# Mutating a minibinder against a VOC domain-containing protein

Target, a VOC domain-containing protein: MDIKLSQTFIAVDDHDKALAFYRDALGLEVRNDVGFEGMRWVTVGAPSQPDVDIVLEPPIGDPNASPADKEAAAELLAKGLLRGVIFGTGDCDATFERIRAAGGEVLQEPVDQPYGVRDCAFRDPSGNMVRFSQPRRQ

Starting binder, 65 residues: QEPINLTERQKEELVEFFRRFVFYLKKIKDKEEREKRLERLRKALKKYFSPEEAEKIFQELKALL

Folding the sequences together gives this model.
Amino acid sequence: MDIKLSQTFIAVDDHDKALAFYRDALGLEVRNDVGFEGMRWVTVGAPSQPDVDIVLEPPIGDPNASPADKEAAAELLAKGLLRGVIFGTGDCDATFERIRAAGGEVLQEPVDQPYGVRDCAFRDPSGNMVRFSQPRRQ
Amino acid sequence: QEPINLTERQKEELVEFFRRFVFYLKKIKDKEEREKRLERLRKALKKYFSPEEAEKIFQELKALL
């Protein structure tokens, strides 16, 4: 079996605000940004991982989902109750300072965790927690 | 900068995006409205694909209705 992750999703409520974080603060590259008929398809990815895309779209992408489910998901997103993503970094402190200087909302300053990483966390503009994890060095 | 020169991966993503749009069209009962939206789809494809590719992709997407 040789399956591999090709695409994953981060729930967003405003694509332009999301790009201010993911493209401008984090340095991810935009791979597609296409609007059509009130929908918008935006994908981003790390330059070092050309085969992995992150799709930025509403918290429910299923067109058949009820309006009540869509509203409930949007509420959970705004409250910060949905999972975001964990990025690996070679330098947690430098990553933190870059994102903080770009105006990122800090959830956790860099800390050495008992489970062997140094990490920090920010809240993205939609309410997701985004963590940056560096393997611990001695 | 306009993304006219798409990679094969970008093209595949774009076709999948438009396929989702066609699924929305199945819910529209007004035949005239569906045809108007299909024509806008045909025009949009020409922004990203050659005329031959755009028409082939359009016919494949329309067949999903």

The site lies on the target's strands, where Val34, Phe36, Met39 and Trp41 form a hydrophobic patch. Around it the target presents Asn32 and the acidic Glu37, Asp51, Asp53, Glu57 and Asp62. Binder helix 1 supplies most of the interface, with helix 2 alongside.

All structures and binding outcomes here are computed, not measured. Each mutant is compared with the parent, the best design so far. Residues belong to the binder unless labelled as the target's.

## The rim and helix 2

Mutant 1 combines Lys27Leu and Ala44Val. Lys27 on helix 1 grazes target Asn64, while Ala44 on helix 2 rests against target Phe36. With these mutations, interaction is predicted to be disfavoured, and the parent stays. No reliable pose emerges. Valine may crowd target Phe36, but neither mutation is tested alone.

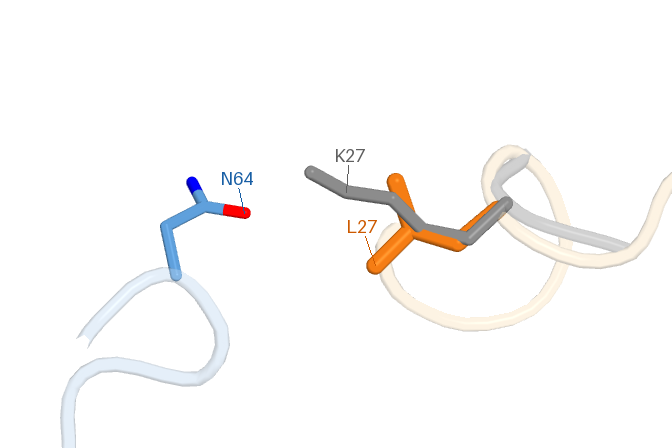
Lys27Leu, laid onto the parent's pose near target Asn64, with the old side chain gray, the new one orange and the target's residues blue. The close-ups each come from a single predicted structure, whose polar contacts are dashed; a bond that most other predictions lack is treated as absent in the text.

Mutant 2 carries Ile4Ala and Ile28Phe, at loop positions with no persistent target contact. This form is predicted to grip about as tightly as the parent and is not kept. Phe28 reaches target Asn64, apparently too peripheral a contact to matter.

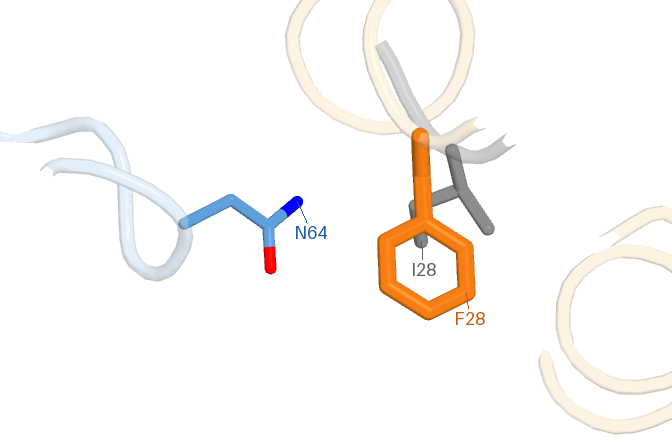
Ile28Phe near target Asn64, with the parent laid onto the new pose.

## Helix 1 across the strands

Mutant 3 is Gln10Arg. Gln10 hydrogen-bonds to the backbone of target Arg31 and, through its own backbone, to target Asn32. The target is expected to be bound about as well as by the parent, which stays. Arg10 forms a salt bridge with target Asp53 but sits near positive target Arg31, so the effects may cancel.

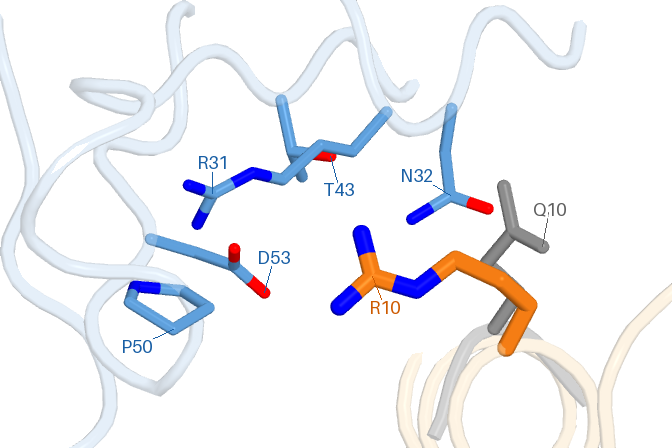
Gln10Arg with target Arg31, Asn32 and Asp53.

Mutant 4 pairs Leu6Val with Phe17Gln. Loop residue Leu6 has no lasting contact, whereas Phe17 covers target Val34, Phe36, Met39 and Trp41. Bearing both, the binder has roughly unchanged predicted strength, and neither is kept. Gln17 retains only target Trp41, which Phe18 now also touches, perhaps compensating.

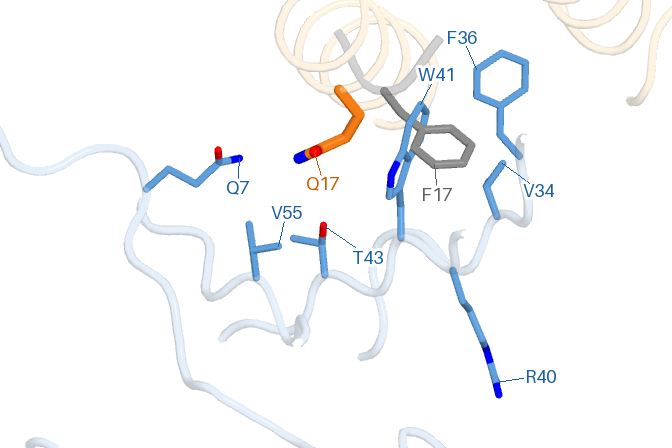
Phe17Gln with target Val34, Phe36 and Trp41.

Mutant 5 combines Phe17Lys, over the same patch, with Leu41Glu, where helix 2 meets target Phe36. Here interaction is predicted to be strongly disfavoured, and the parent stays. The binder cannot be placed reliably. Burying charges against hydrophobic surface is the likely cost, though each mutation's share is unknown.

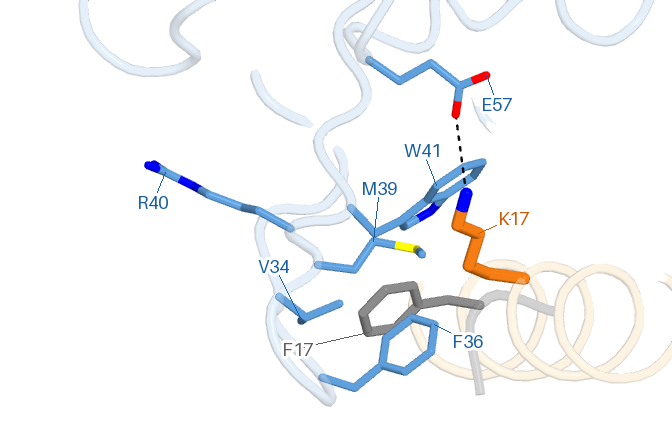
Phe17Lys with target Val34, Phe36, Met39 and Trp41.

Mutant 6, Gln10Glu, replaces the glutamine beside target Arg31 and Asn32. This form has about the same modelled grip and is set aside. Glu10 hydrogen-bonds to target Asn32 but approaches the like charge of target Asp53. The position seems to tolerate either charge.

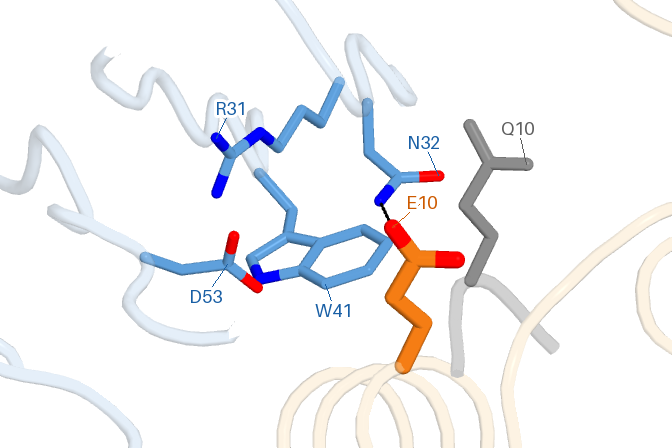
Gln10Glu with target Arg31, Asn32 and Asp53.

## The polar borders

Mutant 7 introduces Leu6Lys in the loop and Phe23Lys on helix 1, where neither old residue steadily touches the target. Following these mutations, the target is predicted to be bound better, and this becomes the parent. Lys6 hydrogen-bonds to target Asn32, Lys23 pairs with target Asp62, and Arg37 gains a salt bridge to target Glu37. Added positive charge plausibly suits this acidic site, but neither lysine can be credited alone.

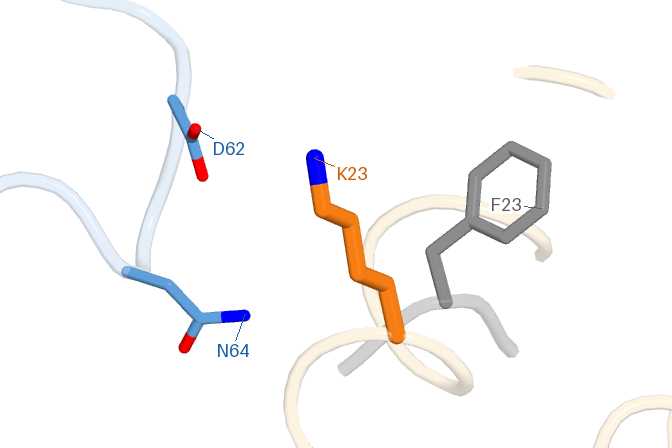
Phe23Lys with target Asp62 and Asn64.

Mutant 8, Lys23Glu, reverses the charge facing target Asp62. With this substitution, computed binding strength is about unchanged, and Lys23 stays. Glu23 makes no stable contact, suggesting that the salt bridge contributes little to the previous gain.

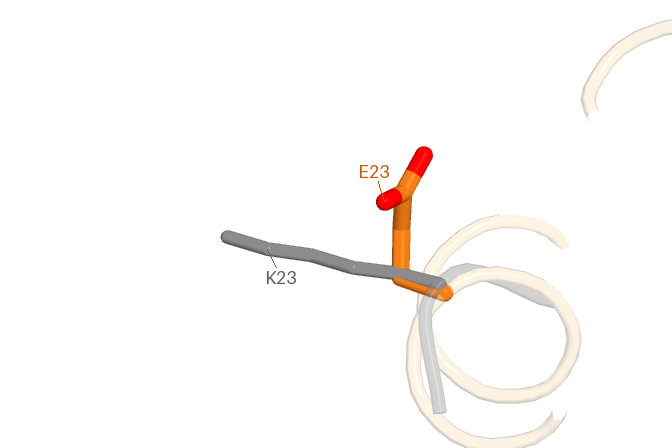
Lys23Glu, with the parent laid onto the new pose.

Mutant 9, Arg37Leu, replaces a helix 2 salt-bridge partner of target Glu37. Predicted interaction is essentially unaffected, and Arg37 stays. Leu37 lies against the same glutamate, whose remaining bridge to binder Arg40 may suffice.

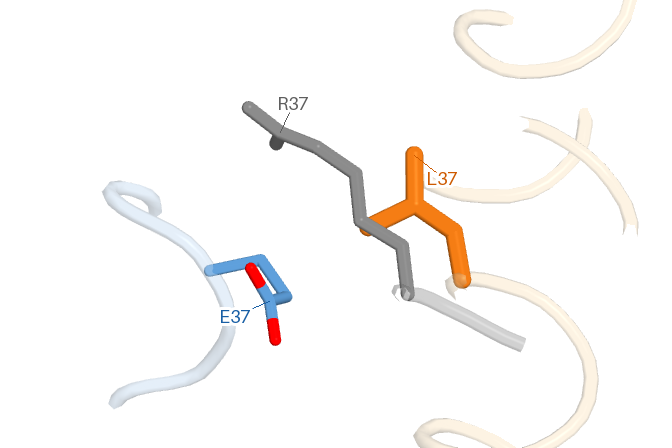
Arg37Leu with target Glu37.

Mutant 10 combines Arg9Lys and Arg40Lys. Arg9 on helix 1 hydrogen-bonds to target Ser6 and Asp51 and pairs with target Asp53; Arg40 contacts target Phe36 and Glu37. This form is expected to grip about as tightly, so the parent stays. Lys9 loses the bonds to the target backbone, but both lysines keep their salt bridges, which may be what counts.

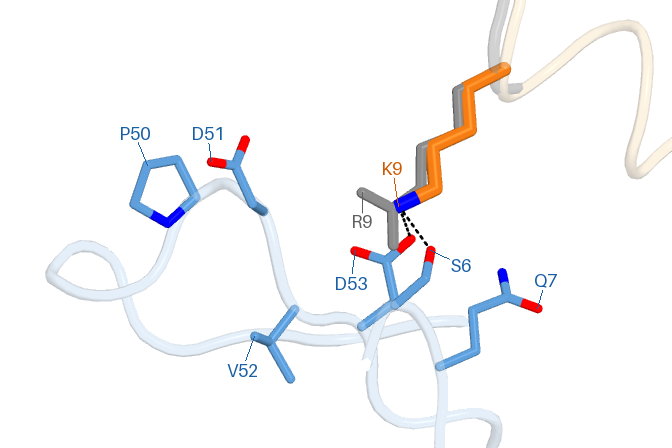
Arg9Lys with target Ser6, Asp51 and Asp53.

Mutant 11 carries Gln10Val and Tyr24Asn, both on helix 1. Gln10 touches target Arg31 and Asn32, and Tyr24 leans on target Pro63. The target is predicted to be bound about as well as before, and neither mutation is kept. Asn24 only brushes the target and hydrogen bonds to target Asn32 disappear, but Val10 and Leu14 now meet target Trp41, possibly offsetting the losses.

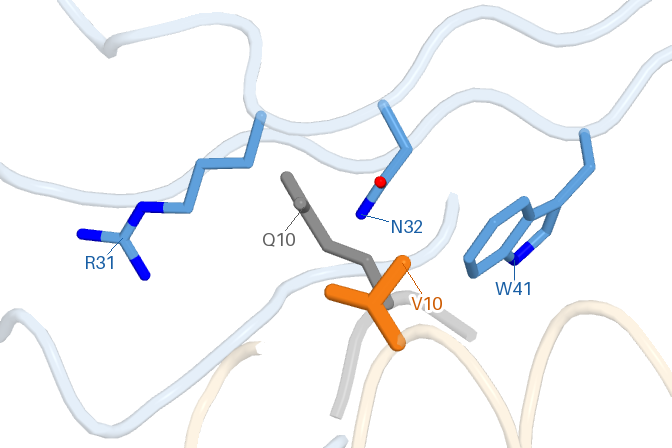
Gln10Val with target Arg31, Asn32 and Trp41.

## The hydrophobic patch and its flanks

Mutant 12 pairs Phe18Gln on helix 1 with Tyr48Glu on helix 2. The old rings sit against target Phe36 and Val34, respectively. Bearing these substitutions, the binder is predicted to bind far less strongly, and the parent stays. No dependable pose results. Polar groups probably cover this patch poorly, though the two effects cannot be separated.

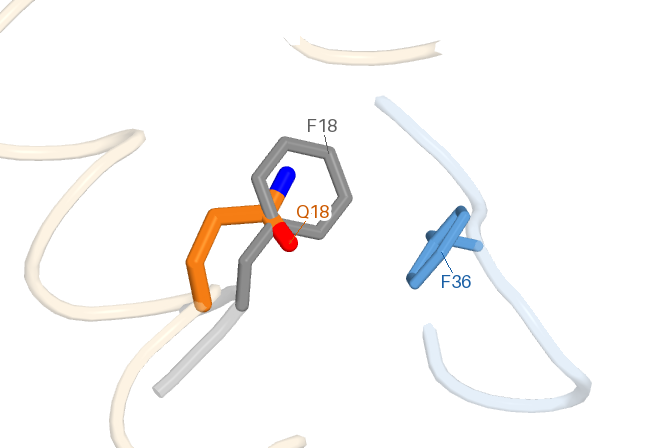
Phe18Gln with target Phe36.

Mutant 13 is Glu16Gln, at a helix 1 position without a consistent target contact. Under this mutation, interaction is predicted to be favoured, and it becomes the parent. Gln16 settles against target Trp41, and Glu13 regains a hydrogen bond to target Thr43. A neutral amide likely approaches this acidic site more easily than a carboxylate.

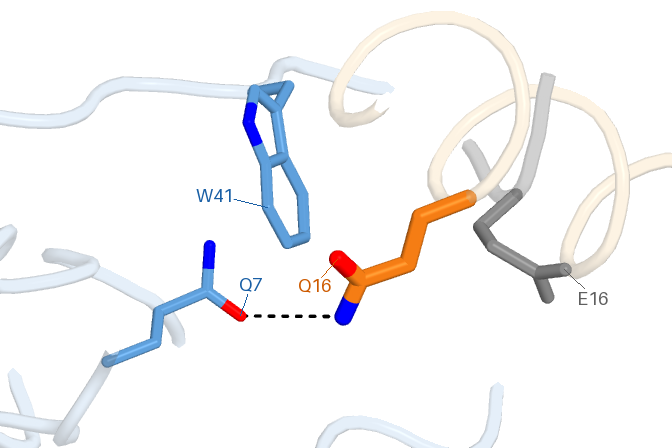
Glu16Gln with target Gln7 and Trp41.

Mutant 14, Arg9Tyr, replaces the arginine engaging target Ser6, Asp51 and Asp53. The tyrosine form is modelled to grip less tightly and is dropped. Tyr9 contacts target Gln7 instead, and Gln10 loses its hold on target Arg31 and Asn32. Since lysine is tolerated here, the missing positive charge is a likely cause.

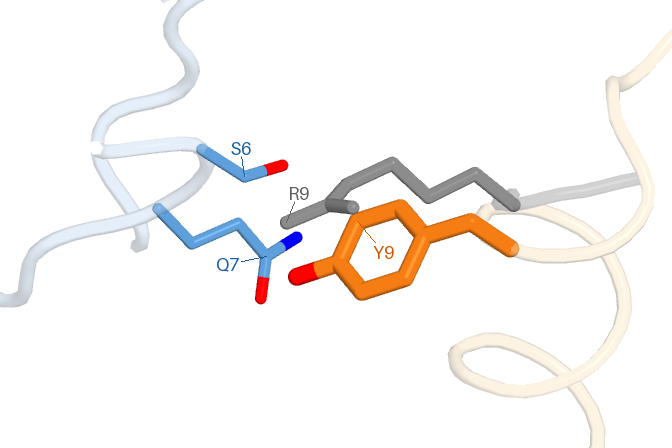
Arg9Tyr near target Ser6 and Gln7, with the parent laid onto the new pose.

Mutant 15, Tyr24Lys, changes the ring resting on target Pro63. The target is expected to be bound worse than by the parent, which stays. Lys24 touches target Met39 and Pro63, while the distant Gln10 and Glu13 lose contacts with target Asn32. Asparagine is tolerated here in mutant 11, so ring loss alone is a poor explanation, and the local contacts offer no other.

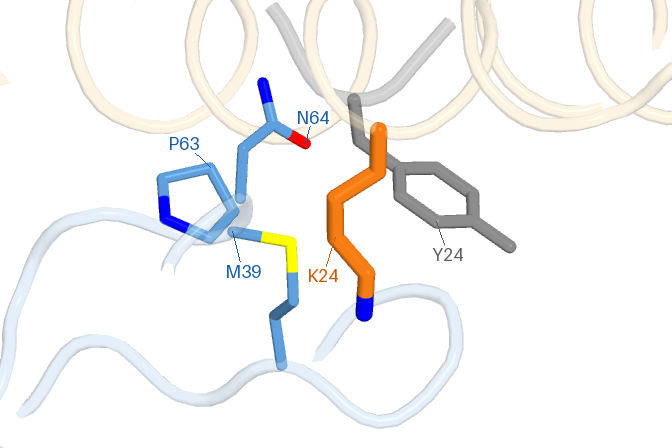
Tyr24Lys with target Met39, Pro63 and Asn64.

Mutant 16 is Arg20Gly. On helix 1, Arg20 lies against target Met39 and forms a salt bridge with target Glu57. With glycine, the binder is predicted to bind less strongly, so Arg20 stays. Gly20 holds no contact, and Glu13 and Gln16 stop packing against target Trp41. Both the lost bridge and a more flexible helix could contribute.

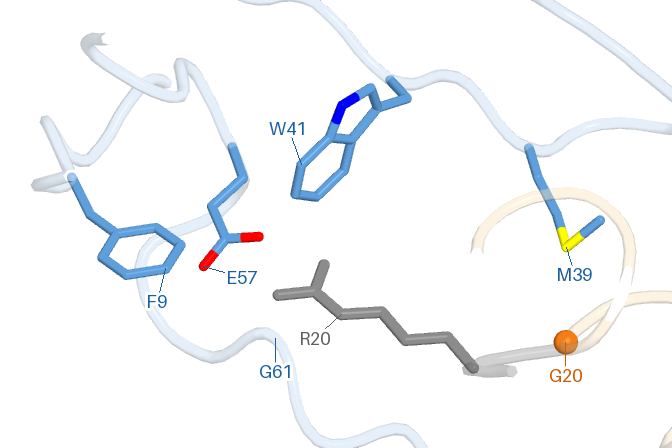
Arg20Gly with target Met39, Trp41 and Glu57.

Mutant 17, Phe21Ala, removes a helix 1 ring spanning target Phe36, Glu37 and Met39. Interaction is predicted to be disfavoured, and Phe21 stays. Ala21 reaches only target Phe36, probably leaving part of the patch uncovered.

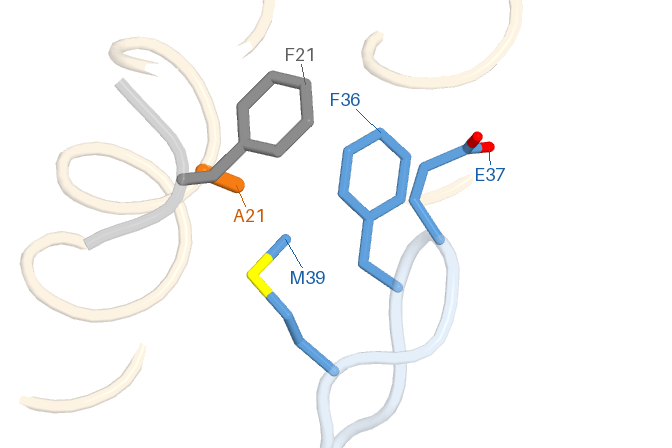
Phe21Ala with target Phe36, Glu37 and Met39.

Mutant 18 is Glu13Ser. On helix 1, Glu13 hydrogen-bonds to target Asn32, Trp41 and Thr43 and lies near target Asp53. Following this mutation, the target is predicted to be bound better, and Ser13 is kept. Serine hydrogen-bonds to target Trp41 through both side chain and backbone, and Arg20 packs against that ring again. Relief of repulsion from target Asp53 may outweigh the lost bonds.

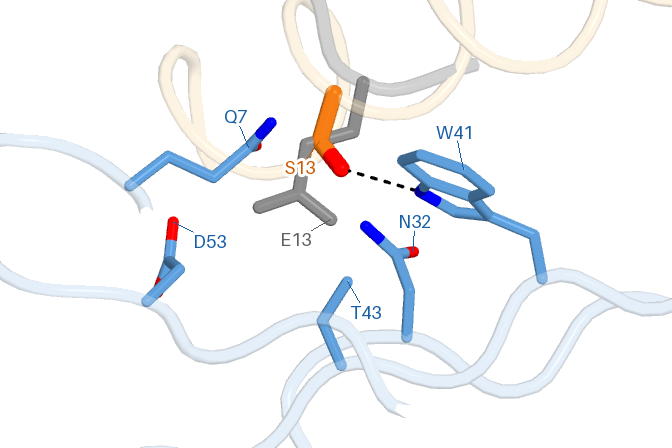
Glu13Ser with target Asn32, Trp41, Thr43 and Asp53.

## The whole interface

The best design is mutant 18, which carries Leu6Lys, Glu13Ser, Glu16Gln and Phe23Lys. It is predicted to bind far better than the start, with a confidently modelled interface.

Final sequence: QEPINKTERQKESLVQFFRRFVKYLKKIKDKEEREKRLERLRKALKKYFSPEEAEKIFQELKALL

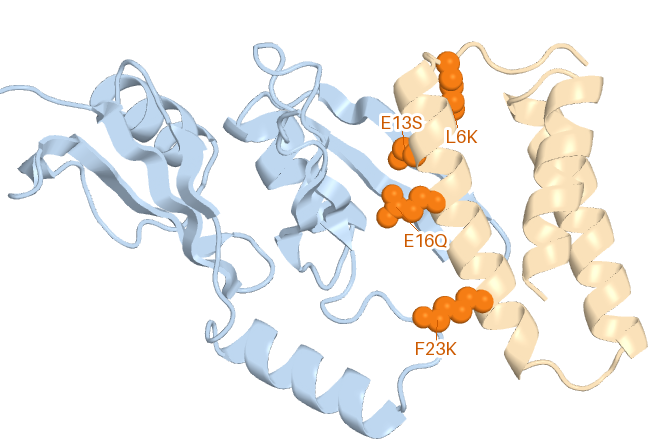
The final complex, with the target pale blue, the binder pale orange and side chains that differ from the start as orange spheres.

The predictions favour hydrophobic cover over target Val34, Phe36, Met39 and Trp41, supplied by Leu14, Phe17, Phe18, Phe21, Leu41, Ala44 and Tyr48. The case for a large side chain is clearest at position 21. Around this core, they favour positive residues at 9 and 20, facing target Asp53 and Glu57, and neutral polar residues at 13 and 16, beside target Trp41. Lysines at 6 and 23 help when introduced together, although positions 10, 23 and 37 accept quite different side chains.

The predictions disfavour tyrosine at 9, glycine at 20, alanine at 21, lysine at 24, and leucine at 27 combined with valine at 44. The largest predicted losses come from replacing pairs of core hydrophobic residues, 17 with 41 or 18 with 48, by charged or polar ones.